Designing an antibody Fv against a YolD-like protein

This site on a YolD-like protein mixes acidic, basic and hydrophobic side chains across a helix and neighboring strands. The chemical problem is to cover the greasy patches while finding partners for the polar groups that lose contact with water. All structures and outcomes here are predicted computationally, not measured by experiment.

Target sequence: MARNQRLVTDLDFQEAVEKQAAVRVFKDDHMVDSNAVVLRYSEKTVVVQTRVSDLTYYDRETCEFFEMKK

Starting Fv: VH: QVQLQQSGPRLVRPSQTLSLTCAISGDSVTNSLYSWSWIRQSPSRGLEWLGRTYFRPSWKDDYAVSVKSRITVNPDTSRNQFTLQLNSVTPEDTALYYCARLNAYNIDPEYYQSYWGQGTLVTVSS VL: QSALTQPASVSGSPGQSITISCTGTSSVNIGIYGASWYQQHPDKAPKVLLYESNMRLSGVSSRFSGSKSGNTASLTISGLQAEDQADYHCSSYTPSRQLVFGGGTKLTVL

In silico complex, binder last:
């Protein structure tokens, strides 16, 4: 199973916000989102834009985030 | 305990370059968790963000569209400070100028506190 | 042209509640980027009260609360006190990550 670069550290998420990175989000080894754009983050939460007017808040501890290649 | 101390001239002539310095204590200008901004305030325009610099193993800048052709924000790691240069000023650049350490999109409460300099009232006049 | 629209002034009596609105123009989407609220007393730099539309910074009284609906953020101050008399600024980000402020609202406590 090939996954792109995993976002783990605060710096990883900071860079993702700055470059408006799209990510795939996994929970319990199931992909729950794709092409979600990272907007901001905290120790416990990653906030993504999933549609033009939609936000989703993902739990950083229970979810995995993988940067999508263009 | 983070403190920002501003310095620079209070009077600048039209067409000259406005230069201001912000010295940092209690943190490092290379702290990757924050950005280092200049913001100005005038009665007619209120608060106006001008730009920022920040470290992401290399230095990066973002500038407000309204000034991006005239502005530079430079870090100085050896003196732990950052500067504003605004070229070709006019009387419309007369304002109270602030430097600020702002959050770079980390929404944890401990990272969202902003720290501002004391402000420098700059008059652009002949 | 302000990217965020605030009323120029609001007033209230001690003990009352007031609400200050902040509405984004077409270039600013508060629903996506959230809003922050700053309090500024005379001759002082602004300080953050709220961020992420409704999150209070540590040490900010629970009398200050925030909400958003569509492209409008609101700051509500309950139990108005004399020291609440100040300017209040909202801010948000554009999609290109420009920090933008509203025009500011002068709150007078009568």
């Amino acid at each position: 199973m090939a996954r792109n670069q995993r976002l783990v550290t605060d710096l990883d998420f900071q860079e993702a916000v700055e470059k408006q990175a799209a990510v795939r989000v996994f929970k319990d080894d199931h992909m729950v989102d794709s092409n979600a754009v990272v907007l901001r983050y905290s120790e416990k939460t990653v906030v993504v834009q999933t549609r033009v007017s939609d936000l989703t808040y993902y739990d950083r501890e229970t979810c995995e985030f993988f940067e999508m290649k263009k | 305990q983070v403190q920002l101390q501003q310095s620079g001239p209070r009077l600048v002539r039209p067409s000259q370059t406005l230069s201001l310095t912000c010295a940092i204590s209690g943190d490092s200008v290379t702290n990757s968790l924050y950005s280092w901004s200049w913001i100005r305030q005038s009665p007619s325009r209120g608060l106006e963000w001008l730009g920022r610099t920040y470290f992401r193993p290399s230095w990066k800048d973002d500038y407000a569209v309204s000034v991006k052709s005239r502005i530079t924000v430079n870090p100085d790691t050896s003196r732990n400070q950052f500067t504003l240069q605004l070229n070709s000023v006019t009387p419309e650049d007369t304002a109270l100028y602030y430097c600020a350490r702002l959050n770079a999109y980390n929404i944890d409460p401990e990272y969202y506190q902003s720290y501002w300099g004391q402000g420098t009232l700059v008059t652009v006049s002949s | 042209q302000s990217a965020l629209t605030q009323p120029a002034s609001v007033s209230g009596s001690p003990g009352q509640s007031i609400t200050i609105s902040c509405t984004g123009t077409s270039s600013v989407n508060i629903g996506i980027y959230g809003a922050s609220w700053y309090q500024q007393h005379p001759d002082k730099a602004p300080k953050v009260l709220l961020y992420e539309s409704n999150m209070r910074l540590s040490g900010v009284s629970s009398r200050f609360s925030g909400s958003k609906s569509g492209n409008t953020a609101s700051l509500t101050i309950s139990g108005l006190q004399a020291e609440d008399q100040a300017d209040y600024h909202c801010s948000s980000y554009t999609p290109s990550r420009q920090l933008v402020f509203g025009g500011g609202t002068k709150l007078t406590v009568l």

Residues are numbered sequentially along each chain, not by an antibody scheme. Each candidate is made from, and compared with, the baseline, meaning the best design so far.

Problem 1. Light-chain Y33 in CDR-L1 rests against target L39. What does the swap Y33L do? Solution. It is strongly disfavored by the calculation, and no reliable binding pose emerges. Leucine is also hydrophobic, so the ring's shape or reach probably matters.

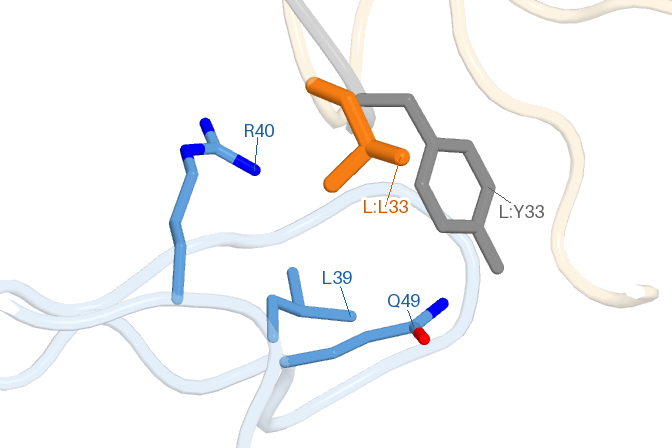
Light-chain Y33L overlaid on the baseline pose, with the old side chain gray, the new one orange, and target L39, R40 and Q49 blue. In every panel, a dashed line is a polar contact in that particular model; the text counts only contacts that most of the models share.

Problem 2. The backbone of light-chain P95 in CDR-L3 hydrogen-bonds to target Q20. How does P95Q fare? Solution. Predicted binding is about the same, and proline stays. The Q20 bond survives, plausibly because it needs no particular side chain, though light-chain R97 loses its bond to the backbone of target V17.

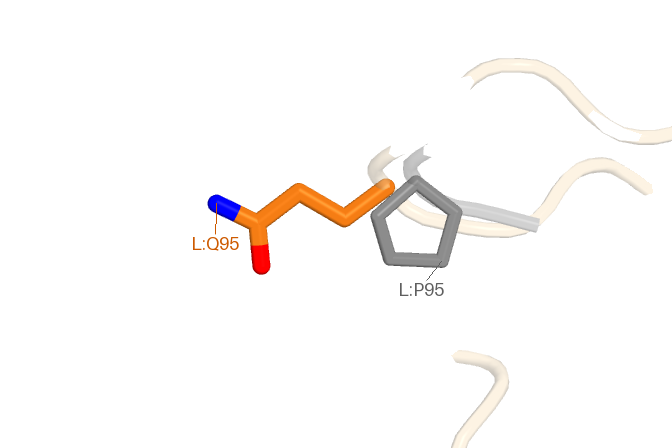
Light-chain P95Q, with no target residue near enough to draw.

Problem 3. Heavy-chain Y111 in CDR-H3 makes no consistent target contact. What follows from Y111K? Solution. Predicted affinity is higher, and this candidate becomes the baseline. The lysine forms a salt bridge with target D10, suggesting that a flexible, positive side chain exploits an acid the tyrosine left unused.

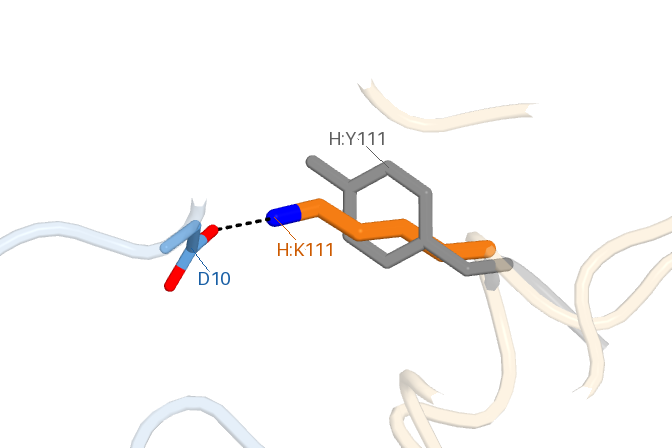
Heavy-chain Y111K with target D10.

Problem 4. Heavy-chain D108 in CDR-H3 touches target S42 and E43 and hydrogen-bonds to the E43 backbone, despite their like charges. What happens with D108T? Solution. The swap is predicted to be very damaging. The complex cannot be modelled with confidence. Aspartate's backbone bond may be worth more than relief from charge repulsion.

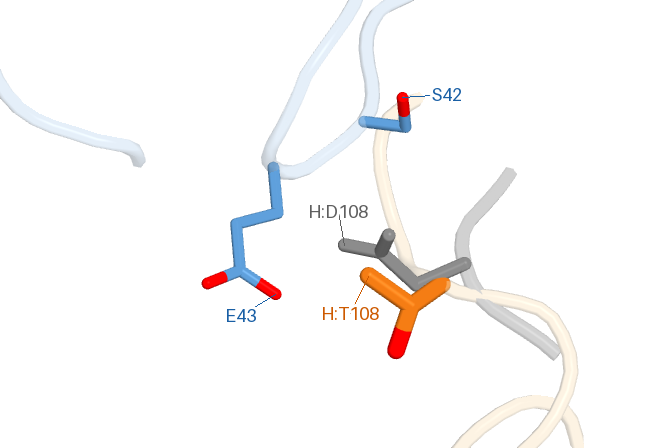
Heavy-chain D108T overlaid on the baseline pose, with target S42 and E43.

Problem 5. Heavy-chain D108N replaces the same acid, beside target S42 and E43, with an amide of similar shape. How does it compare? Solution. Predicted binding is far weaker than the baseline's, again without a dependable pose. This points to the carboxylate itself, a strong acceptor for backbone NH groups.

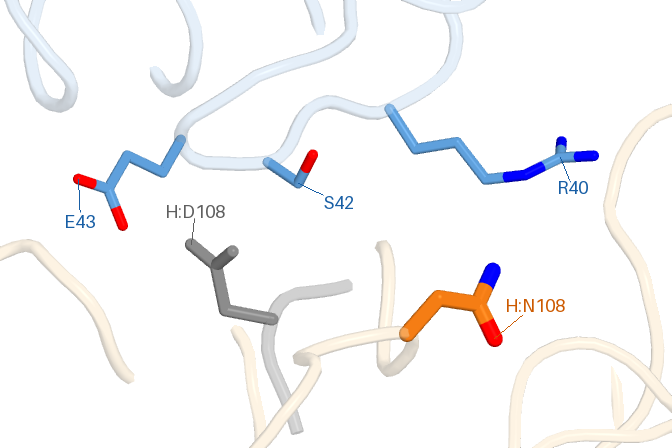
Heavy-chain D108N overlaid on the baseline pose, with target R40, S42 and E43.

Problem 6. Light-chain G34 in CDR-L1 only grazes target R40. What does G34A do? Solution. The calculation favors it, and it joins the baseline. Alanine also just brushes R40, while light-chain R97 gains a hydrogen bond to the backbone of target L39. Direct contact does not explain the gain; the methyl group may steady the loop.

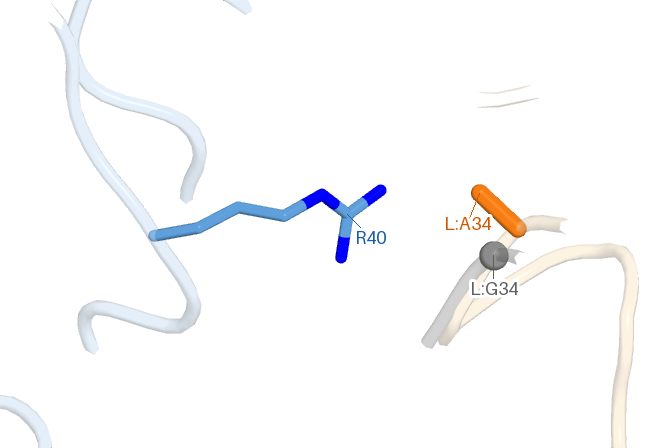
Light-chain G34A with target R40.

Problem 7. Light-chain R97 in CDR-L3 now bonds to the backbone of target L39. What is the effect of R97Y? Solution. Predicted binding is stronger, so the swap is carried forward. Tyrosine keeps that bond and adds packing against target V17, a dual role that probably explains the gain. Heavy-chain S32 gains a backbone bond to target Q14, and heavy-chain Y105 settles against target Y41, although heavy-chain K111 loses its salt bridge.

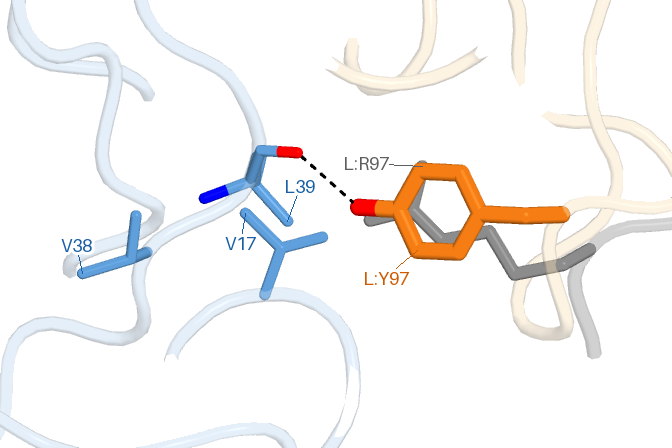
Light-chain R97Y with target V17, V38 and L39.

Problem 8. Light-chain A34 makes only glancing contact with target R40. How does A34Y fare? Solution. Predicted affinity is much lower, and alanine stays. No convincing pose is found. The position seems to have room for a methyl group but not an aromatic ring.

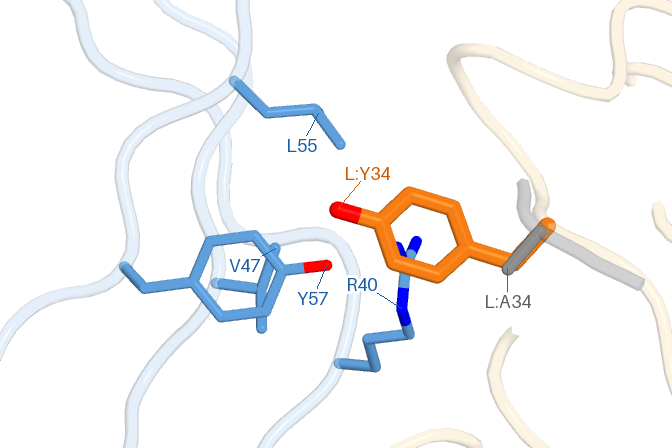
Light-chain A34Y overlaid on the baseline pose, with target R40, V47, L55 and Y57.

Problem 9. Heavy-chain N106 in CDR-H3 lies against target Y41. What comes of N106H? Solution. It is disfavored by the calculation. Histidine keeps the Y41 contact, touches target S42 and hydrogen-bonds to target D10, so the contacts leave the decline unexplained.

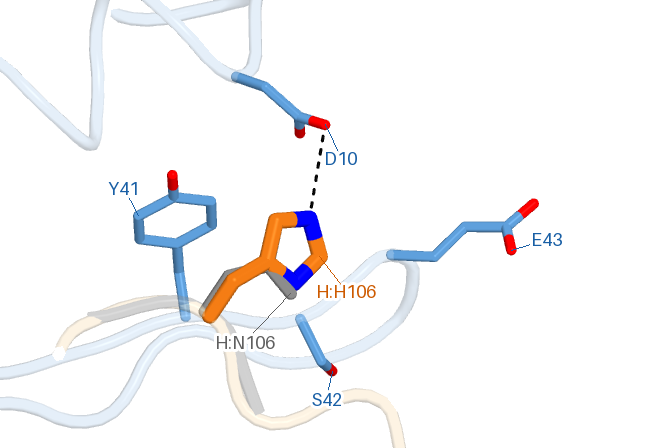
Heavy-chain N106H with target D10, Y41, S42 and E43.

Problem 10. Heavy-chain Y105 in CDR-H3 covers target Q14, V17, E18 and Y41, and pairs backbone to backbone with Y41. What does Y105N do? Solution. It is predicted to be tolerated, with no clear gain, so tyrosine stays. Asparagine keeps the backbone pairing, touches target Q14, V17 and R40, and hydrogen-bonds to Q14 and the target L39 backbone. These bonds may offset the missing ring and two losses elsewhere: heavy-chain S32's bond to Q14 and light-chain Y33's contact with L39.

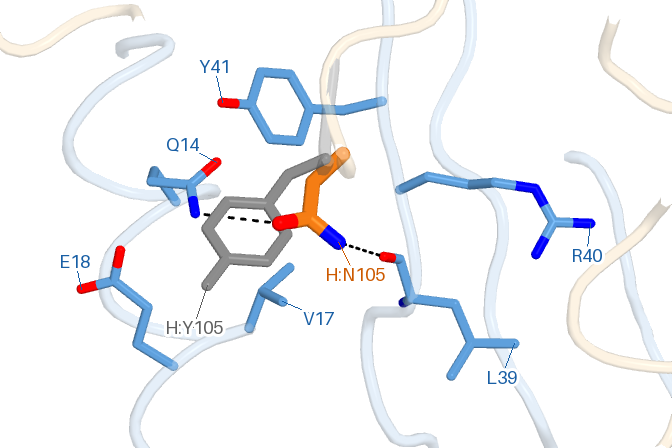
Heavy-chain Y105N with target Q14, V17, E18, L39, R40 and Y41.

Problem 11. Light-chain E52 in CDR-L2 lies against target R40, forms a salt bridge with it and hydrogen-bonds to target Y57. What about E52W? Solution. Predicted binding is much weaker. Tryptophan contacts target R40 and V47 and still bonds to Y57, but the salt bridge disappears, as does light-chain I32's backbone bond to R40. New contacts elsewhere, including a backbone bond from heavy-chain A104 to R40, apparently cannot replace the charge pairing.

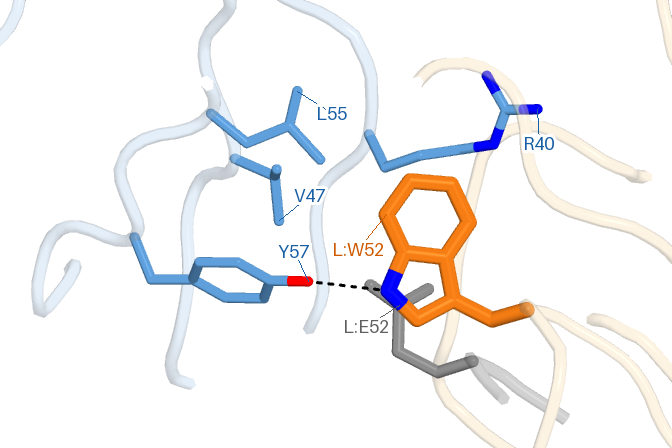
Light-chain E52W with target R40, V47, L55 and Y57.

Problem 12. Heavy-chain I107 in CDR-H3 leans on target R40 and pairs its backbone with that of target Y41. How does I107W fare? Solution. The calculation strongly disfavors it. Tryptophan keeps the pairing, adds hydrogen bonds and spreads over target Y41, S42, T45, V47 and Y57, but leaves R40. That loss, or the strain of fitting a large ring, may outweigh the added contacts.

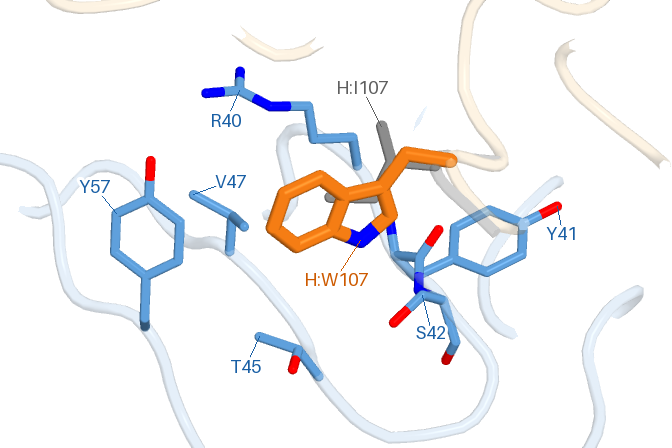
Heavy-chain I107W with target R40, Y41, S42, T45, V47 and Y57.

Problem 13. Heavy-chain Y105 spans target Q14, V17, E18 and Y41. What is the effect of Y105R? Solution. Predicted affinity falls steeply. Arginine retains V17, E18 and the backbone pairing, but loses packing against Q14 and Y41 and forms no salt bridge. Heavy-chain Y54 gains contact with target E18. Unlike asparagine, arginine adds no hydrogen bonds, which may leave the ring's loss uncompensated.

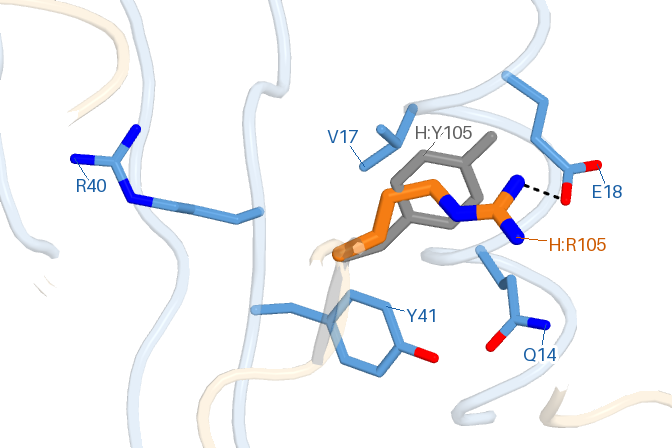
Heavy-chain Y105R with target Q14, V17, E18, R40 and Y41.

Problem 14. Heavy-chain R56 in CDR-H2 lies along target Q14 and E18, with a hydrogen bond to the first and a salt bridge to the second. What does R56K do? Solution. Predicted binding is weaker. Lysine keeps only the salt bridge, suggesting that arginine's broad guanidinium group supplies useful packing and hydrogen bonding as well as charge.

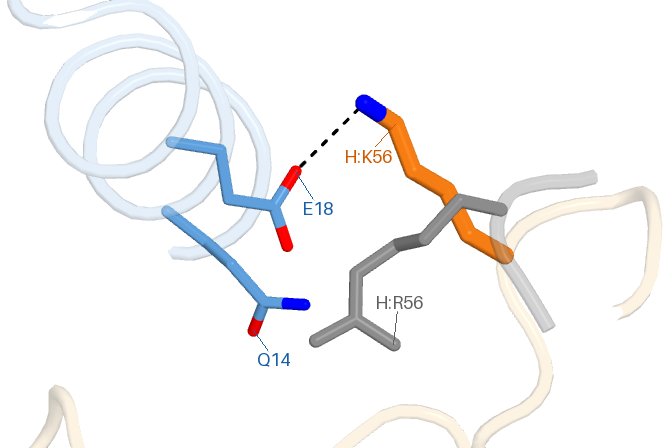
Heavy-chain R56K with target Q14 and E18.

Problem 15. Heavy-chain R56S puts serine where arginine meets target Q14 and E18. What results? Solution. The swap is predicted to be severely damaging, and the pose becomes uncertain. Short, neutral serine presumably gives up even the salt bridge that lysine preserves.

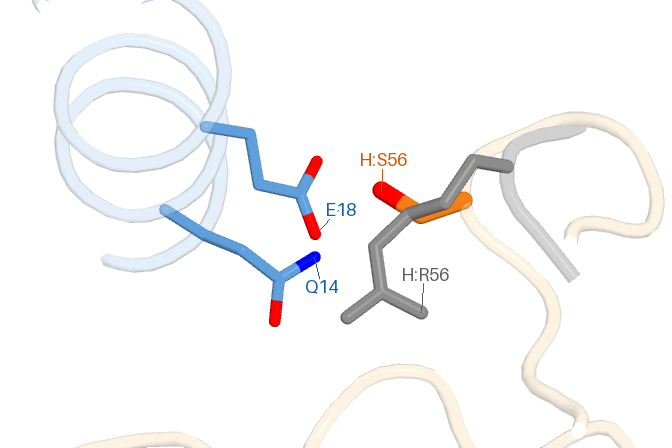
Heavy-chain R56S overlaid on the baseline pose, with target Q14 and E18.

Problem 16. Heavy-chain D108 sits against target S42 and E43, bonded to the E43 backbone. How does D108Y compare? Solution. Computed affinity is far lower. Tyrosine moves onto target R40, T45, V47 and Y57 and pairs with the backbone of target Y41. Heavy-chain I107 and E110 gain contacts, but heavy-chain Y105 leaves target Q14 and V17, and heavy-chain S32 loses its Q14 bond. As with threonine and asparagine, the likely cost is the missing carboxylate anchor, here with a rearranged loop.

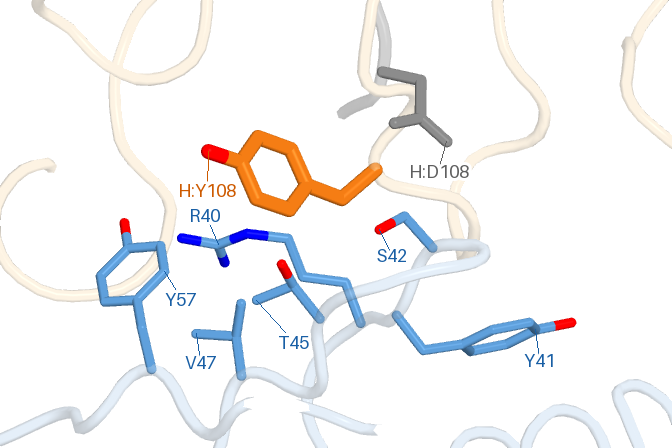
Heavy-chain D108Y, with the old binder overlaid on the new pose, beside target R40, Y41, S42, T45, V47 and Y57.

Problem 17. Light-chain N54 in CDR-L2 has no lasting contact with the target. What does N54S do? Solution. Predicted binding is essentially unchanged, and the baseline stands. Serine makes no lasting contact either, which probably explains the indifference.

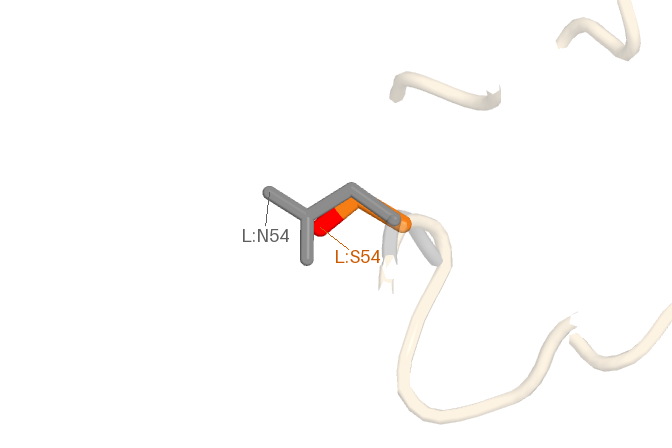
Light-chain N54S, with no target residue near enough to draw.

The best design combines heavy-chain Y111K with light-chain G34A+R97Y. Its predicted binding is far stronger than the starting design's, and its interface is modelled with confidence.

Final Fv: VH: QVQLQQSGPRLVRPSQTLSLTCAISGDSVTNSLYSWSWIRQSPSRGLEWLGRTYFRPSWKDDYAVSVKSRITVNPDTSRNQFTLQLNSVTPEDTALYYCARLNAYNIDPEKYQSYWGQGTLVTVSS VL: QSALTQPASVSGSPGQSITISCTGTSSVNIGIYAASWYQQHPDKAPKVLLYESNMRLSGVSSRFSGSKSGNTASLTISGLQAEDQADYHCSSYTPSYQLVFGGGTKLTVL

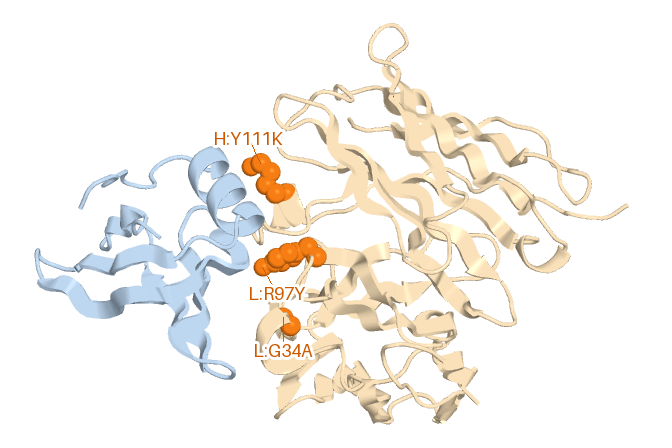
The final complex, with the target pale blue, the binder pale orange and the side chains that differ from the start as orange spheres.

Along the target's strands, the predictions favor a CDR-H3 that pairs with the backbone of target Y41 through heavy-chain positions 105 and 107. They prefer heavy-chain N106 and I107, followed by D108 to hold the target E43 backbone. Heavy-chain position 105 accepts tyrosine for packing or asparagine for hydrogen bonding, but not arginine. Target R40 is best met by acidic light-chain E52, and target L39 by aromatic light-chain Y33, alongside the untested hydrophobic light-chain I32.

On the helix, the predictions favor heavy-chain R56 against target Q14 and E18, and light-chain Y97 against target V17. They also favor a small alanine at light-chain 34 and lysine at heavy-chain 111, although the lysine's salt bridge is absent from the final model. They argue against removing the charges of heavy-chain R56, heavy-chain D108 or light-chain E52, and against large rings at light-chain 34 and 52 or heavy-chain 107 and 108, even where a ring touches more of the target.